Q: Which surface of the target does the binder cover?

A: The target is a periplasmic biopolymer transport protein from Sphaerotilus, possibly a single domain. The binder, a nanobody, covers its N-terminal stretch, its C-terminal strand and tail, and part of the neighbouring strands. All structures and outcomes here are computed, not measured, and real binding may differ.

Q: The target sequence is: MVLTDSDWVRVPEIEYPLASRRLKEEGTVIVRALIDTRGTPKQVALQRSSGHARLDQAALRAAMGARVKPRTENGVPFEFWIAMPLAFELE

The starting nanobody, numbered sequentially, is: QVQLVESGGGLVQPGGRLRLSCAASGFTFFFYKMQWYRQSPGTERELVAAIAAGTFKTDYGDSVKGRFTISRDNAKTTVYLEMNSLKPEDTATYYCSASLLEERYWGRGTQVTVSS

Modelled complex:
Amino acid sequence: MVLTDSDWVRVPEIEYPLASRRLKEEGTVIVRALIDTRGTPKQVALQRSSGHARLDQAALRAAMGARVKPRTENGVPFEFWIAMPLAFELE
Amino acid sequence: QVQLVESGGGLVQPGGRLRLSCAASGFTFFFYKMQWYRQSPGTERELVAAIAAGTFKTDYGDSVKGRFTISRDNAKTTVYLEMNSLKPEDTATYYCSASLLEERYWGRGTQVTVSS
């Protein structure tokens, strides 16, 4: 499922782990999220690791905090998978 | 449908300034790294500035460091380029770009001309 800006109630908010900043770890994590009928992530899983476990865990936490508008088919809300690419880049 | 629409270009004297805007739609703006590129006729398109998703880390081409500032407003789904101390060699078509891993989208460009 591909989302645009108007589909989000709350975008995922990443928090860069302090140890990752100190170690200069960078990368992009892709998280798969199952969105329930209320627009809340019901489960999250790694689709693509950044190569750094701390960044992967931070991305999973950020994804769980996201909220999207419910989607309906013929007036009936349904569950759907989305991908959340979350980039970690330092100065 | 993805759209990137640049504006704010024009004719300016050396030493002048301009602010470019790029309005984005048709994708989740927050996930994408945003860039400005420029191209003069007969040259290859070159990176001017980039701003990361998430952390908002910025990068600049060597020839524009200290003179240009890239920024983004996720609420307005818009990326900006503040151009100061403009020089004739900055004359080019400026293109907005959005990238995510292997994906890249381009705008149609806006002309900047720096001339006496």

For the first step, is G54→F + K57→R predicted to be tolerated without loss of affinity?

A: Yes, and predicted affinity even improves. In CDR2, glycine 54 has no lasting contact, whereas phenylalanine lies against target I14, L86 and A87, plausibly burying a hydrophobic patch. Arginine keeps lysine's contacts with target L90 and E91 and adds a hydrogen bond to the L90 backbone. Either could contribute, and both carry forward.

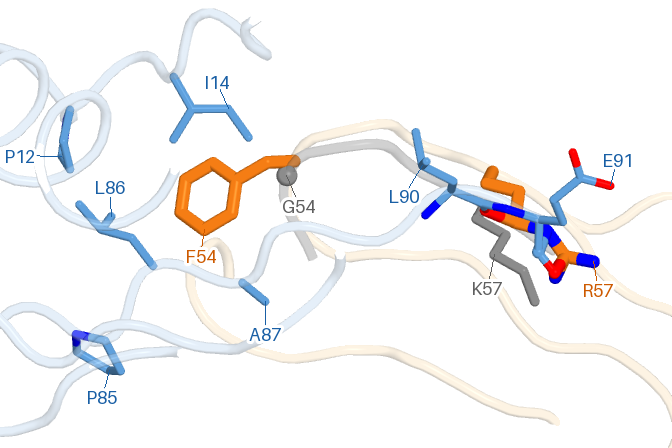
G54→F + K57→R near target I14, L86, A87, L90 and E91, with old side chains gray, new ones orange and target residues blue. Each close-up shows one of several predicted models, with close polar atoms joined by dashes; the text follows the consensus of the predictions, so the two can differ.

Q: How would F27→Y change the interaction?

A: It likely wouldn't change it. Either CDR1 ring only grazes target L3, T4 and D5, so the hydroxyl apparently adds little. F27 stays.

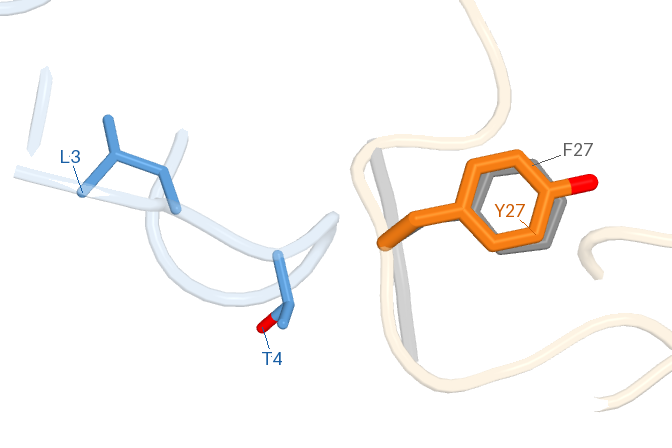
F27→Y beside target L3 and T4.

Q: Relative to the best design so far, would A52→N + F54→L + L100→W be expected to raise or lower binding?

A: Lower it sharply, most likely. The original residues meet target E89, the I14 patch and P85, respectively. The variant cannot be placed reliably, so its contacts and the cause are unknown. It is dropped.

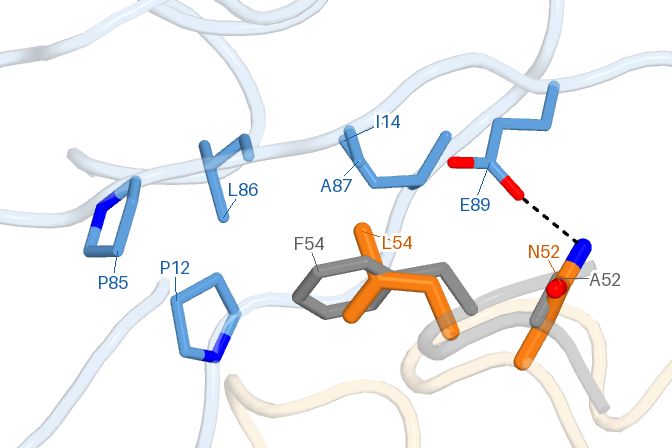
A52→N + F54→L near target I14, L86, A87 and E89.

Q: True or false: binder T28→I is predicted to cost some binding.

A: False; predicted binding is retained. This CDR1 threonine hydrogen-bonds to the target's L3 backbone and rests on its W8. Isoleucine instead touches target L3 and T4, perhaps trading polar contact evenly for nonpolar. T28 stays.

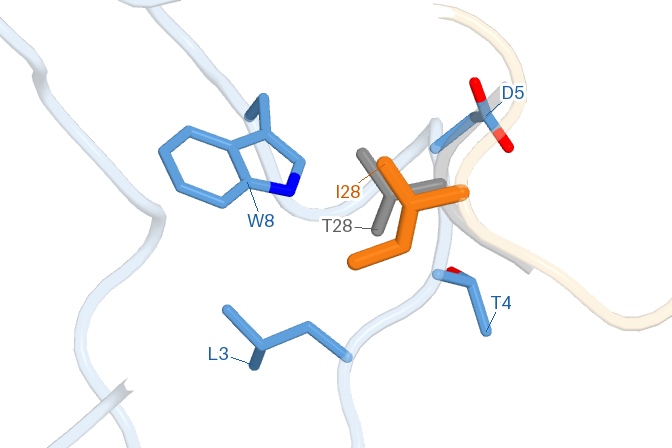
Binder T28→I near target L3, T4 and W8.

Q: Is F30→M tolerated?

A: Yes, with predicted affinity unchanged. The CDR1 phenylalanine touches target W8, V11 and P12, and methionine only V11, suggesting the ring is dispensable. With no gain, the replacement is not kept.

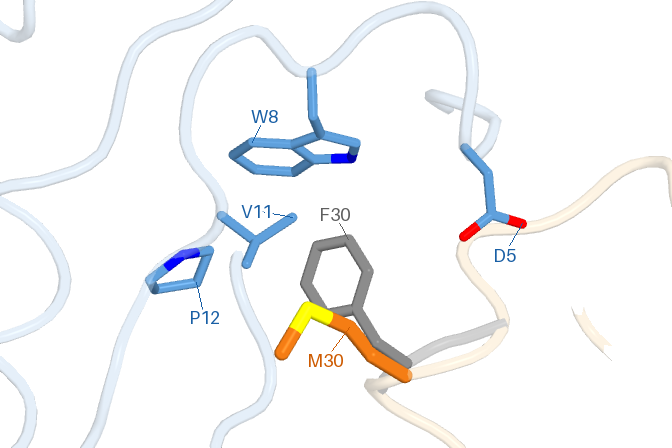
F30→M near target W8, V11 and P12.

Q: How would F29→Y + F54→L change the interaction?

A: It is predicted to weaken it greatly. Position 29 in CDR1 keeps its backbone hydrogen bond to target D5. Leucine 54 touches target I14 and L86 but loses A87. Poorer coverage of that patch may matter, though the tyrosine could also be responsible. Neither is kept.

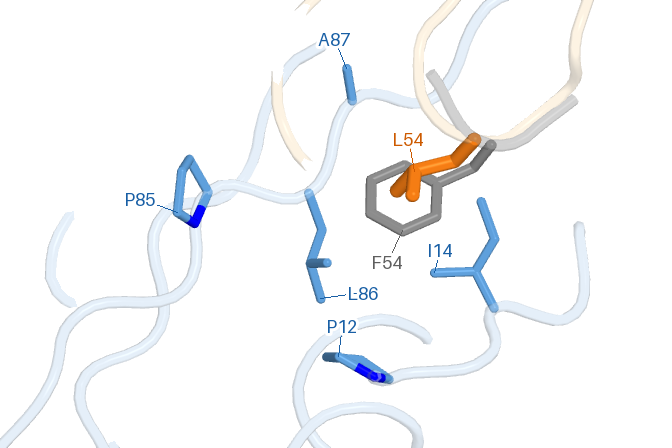
F54→L near target I14, L86 and A87.

Q: Would binder T28→E be expected to raise or lower binding?

A: Lower it a great deal, most likely. Glutamate hydrogen-bonds to target W8 but loses the bond to the L3 backbone, and binder framework residue T77 leaves target D5. Isoleucine loses that bond harmlessly, so the likelier problem is negative charge near the acidic D5. T28 stays.

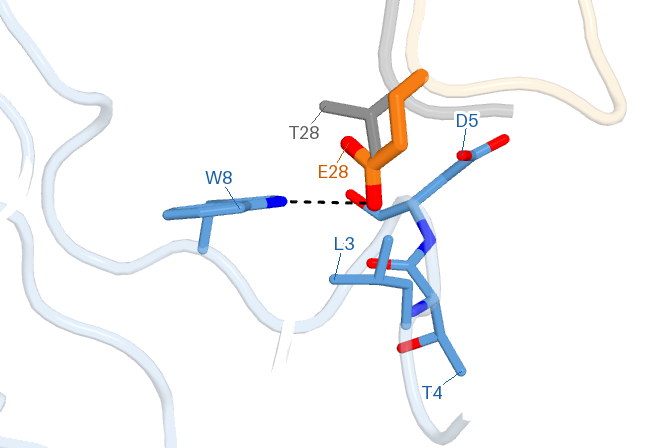
Binder T28→E near target L3, D5 and W8.

Q: True or false: F31→V is expected to cost some binding.

A: False; modelled binding holds. This CDR1 ring meets target W8, M84 and P85, while valine reaches only P85. New backbone hydrogen bonds from binder residues 28 and 30 may compensate. F31 stays.

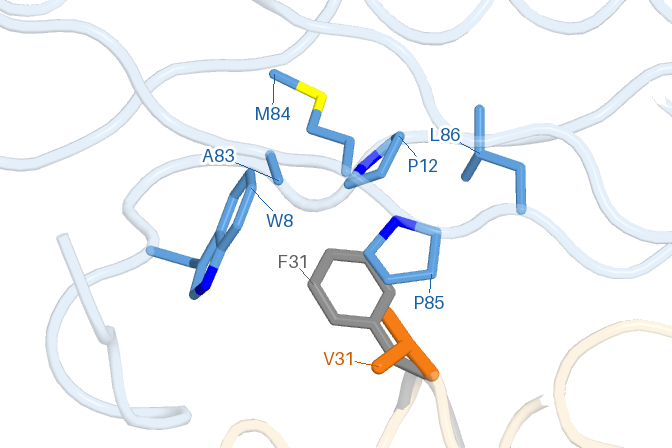
F31→V near target W8, M84 and P85.

Q: Is L100→V tolerated?

A: Yes, and predicted affinity improves. Both CDR3 side chains rest on target P85. With valine, binder T28 gains a backbone hydrogen bond to target L3, and binder F31 and K33 pick up target P12 and E89. The shorter side chain may let the loops settle closer, though similar shifts accompany neutral steps. V100 carries forward.

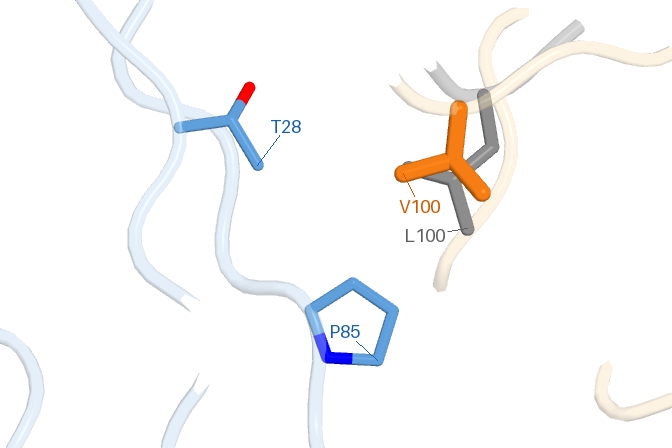
L100→V near target T28 and P85.

Q: How would F27→Y + F54→H + T55→I change the interaction?

A: It is expected to weaken it. Y27 again makes only glancing contact, and histidine covers the same patch as F54 with a more polar ring. In CDR2, isoleucine loses threonine's contact with target Y16 and its hydrogen bond to the E89 backbone. F27→Y is neutral alone, so suspicion falls on the others. None is kept.

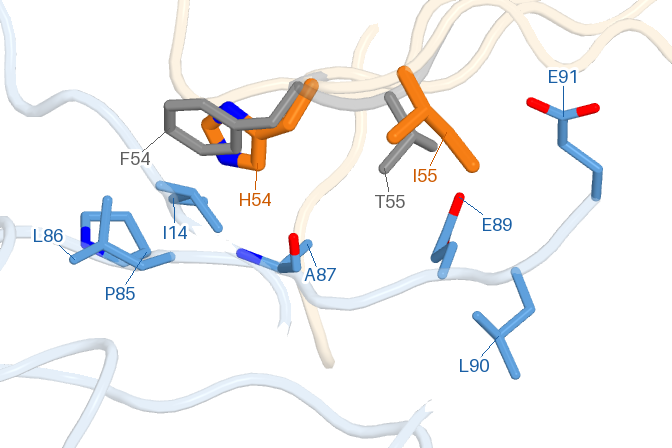
F54→H + T55→I near target I14, L86, A87 and E89.

Q: Is F54→Q + T55→G + L101→N predicted to raise or lower binding?

A: Lower it, most likely. CDR2 makes new hydrogen bonds to target A87 and E89 but leaves I14, Y16 and L86. In CDR3, asparagine gives up leucine's contacts with target T28, I30 and R48. The polar bonds apparently cannot repay the lost packing, and the set is dropped.

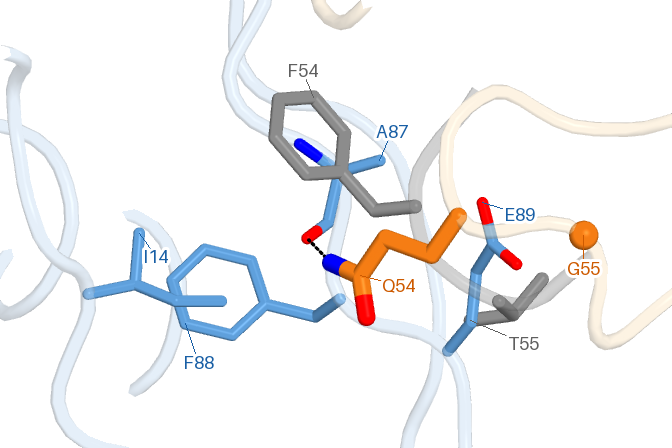
F54→Q + T55→G near target I14, A87 and E89, with the old binder laid onto the new pose.

Q: True or false: F31→W is predicted to cost some binding.

A: True, predicted binding falls. Tryptophan keeps target W8, M84 and P85 but loses P12 and L86. Since the smaller valine is tolerated, excess bulk is a plausible cause. F31 stays.

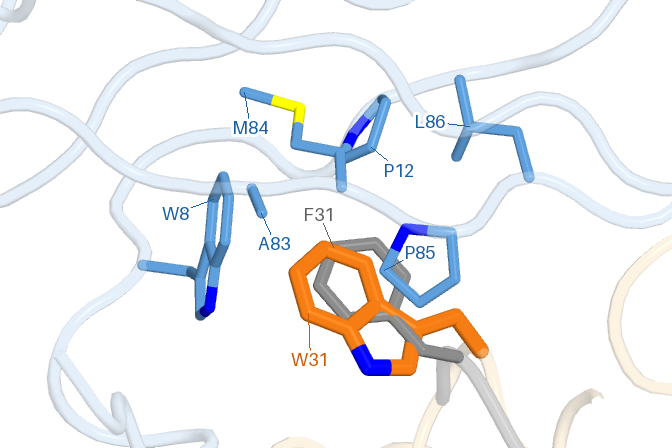
F31→W near target W8, P12, M84, P85 and L86.

Q: Is binder T28→K + F30→Y tolerated?

A: No, predicted affinity drops steeply. The original pair engages target L3, W8, V11 and P12, but the variant has no trustworthy docked position, so neither replacement can be singled out. Both are dropped.

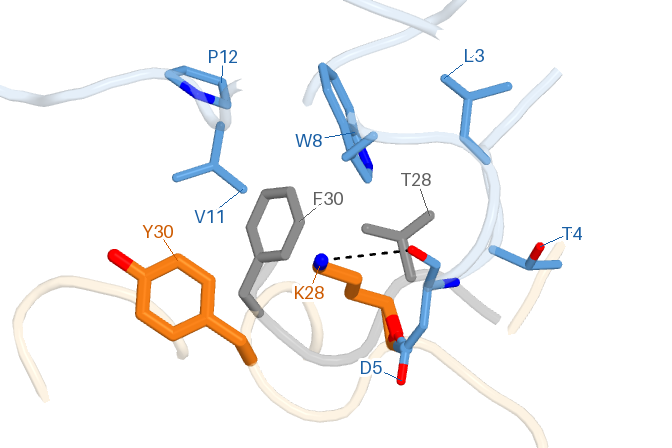
Binder T28→K + F30→Y near target L3, W8, V11 and P12.

Q: How would F30→A + Y32→W + T58→K change the interaction?

A: It is predicted to strengthen it. Alanine keeps only target V11, giving up W8 and P12. Positions 32 in CDR1 and 58 in CDR2 make no persistent contact before or after. The contacts don't explain the gain, which might come from loop shape. All three carry forward.

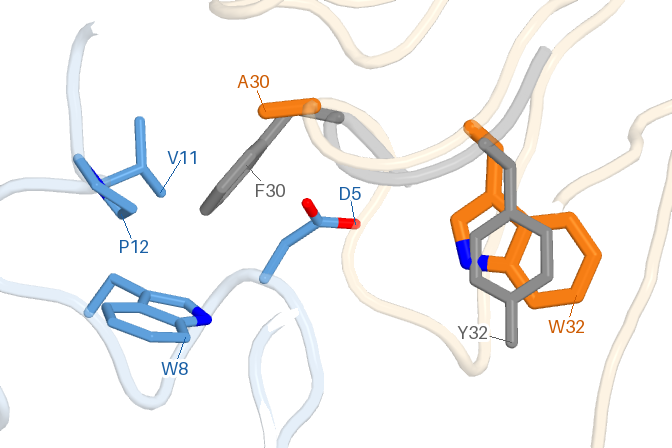
F30→A + Y32→W, shown with target W8, V11 and P12.

Q: Would F27→R + F54→W be expected to raise or lower binding?

A: Lower it, most likely. Arginine reaches target V2, which phenylalanine does not. Tryptophan adds target P12 to the patch covered by F54, but binder F31 loses target L86. The larger ring may crowd its neighbour, though arginine's part is unresolved. Neither is kept.

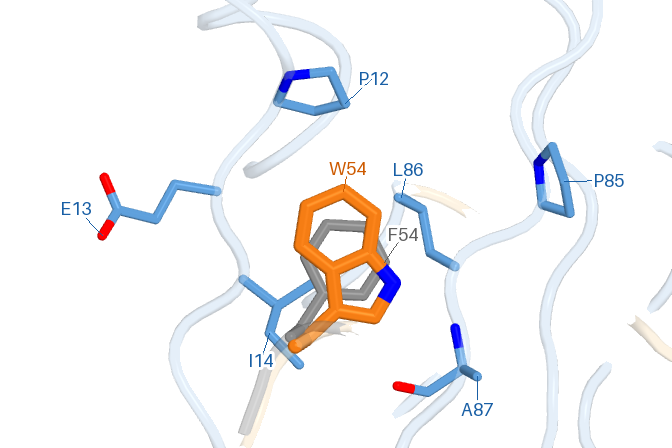
F54→W near target P12, I14, L86 and A87.

Q: True or false: A30→S + W32→Y + F54→L is expected to cost some binding.

A: True, and the predicted loss is large. Serine scarcely reaches target V11, the restored tyrosine meets P85, and leucine trades L86 and A87 for F88. Binder V100 leaves target P85, and binder R57 loses a salt bridge to target E26. Leucine 54 recurs in large losses, but never alone. The set is dropped.

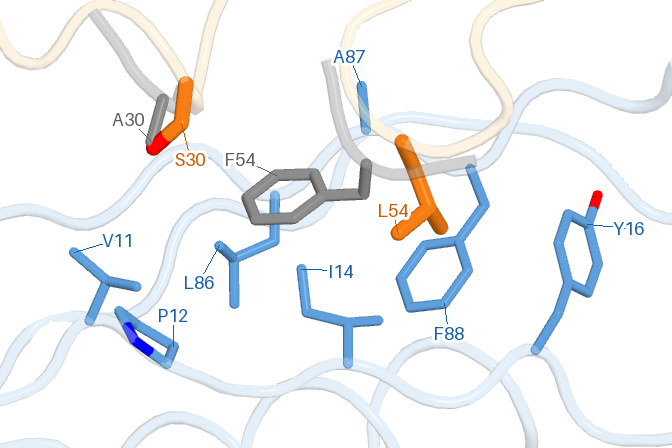
A30→S + F54→L near target V11, I14, L86, A87 and F88.

Q: Is A52→N + F54→M + L101→Y tolerated?

A: No, predicted affinity falls sharply. Asparagine adds a hydrogen bond to target E89, and methionine keeps the F54 contacts. Tyrosine hydrogen-bonds to target R48 but loses target T28. Meanwhile binder K33 stops resting on E89, and binder E102 loses its salt bridge to R48. The new bonds may displace better interactions. None is kept.

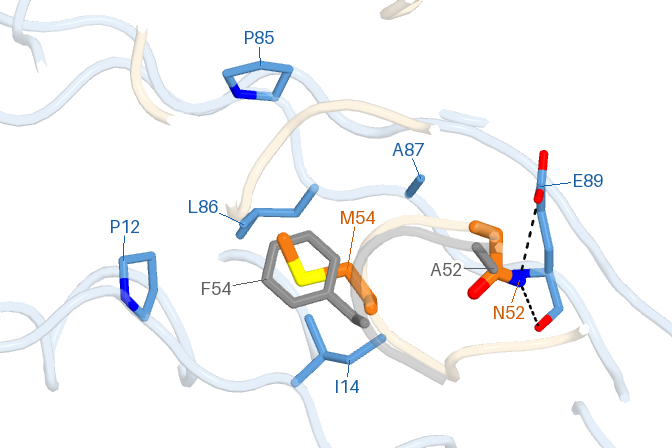
A52→N + F54→M near target I14, L86, A87 and E89.

Q: Which design is best overall?

A: The one carrying F30→A + Y32→W + G54→F + K57→R + T58→K + L100→V, with a confidently modelled interface and far better predicted binding than the start.

Its sequence is: QVQLVESGGGLVQPGGRLRLSCAASGFTFAFWKMQWYRQSPGTERELVAAIAAFTFRKDYGDSVKGRFTISRDNAKTTVYLEMNSLKPEDTATYYCSASVLEERYWGRGTQVTVSS

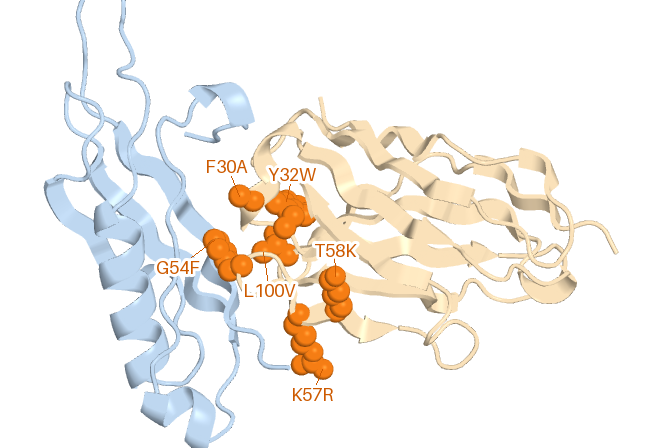
The final complex, with the target pale blue, the binder pale orange and side chains differing from the start as orange spheres.

Q: What does this target want from a binder?

A: The predictions favor hydrophobic contacts flanked by polar ones. Binder F54 covers target I14, L86 and A87; V100 rests on P85; L101 meets target T28, I30 and R48; and F31 lies between W8 and the C-terminal strand, where valine also serves.

Around these, they favor threonine or isoleucine at binder position 28, a small A52 beside target E89, and T55 bonding to that residue's backbone. Binder K33, R57 and E102 pair with the opposite charges of target E89, E26 and R48. Position 30 needs no ring.

The clearest things to avoid are glutamate at 28 and tryptophan at 31. Replacing F54, A52, T55 or L101 also accompanies predicted losses every time, though always alongside other replacements. Extra hydrogen bonds alone do not reliably signal a better design.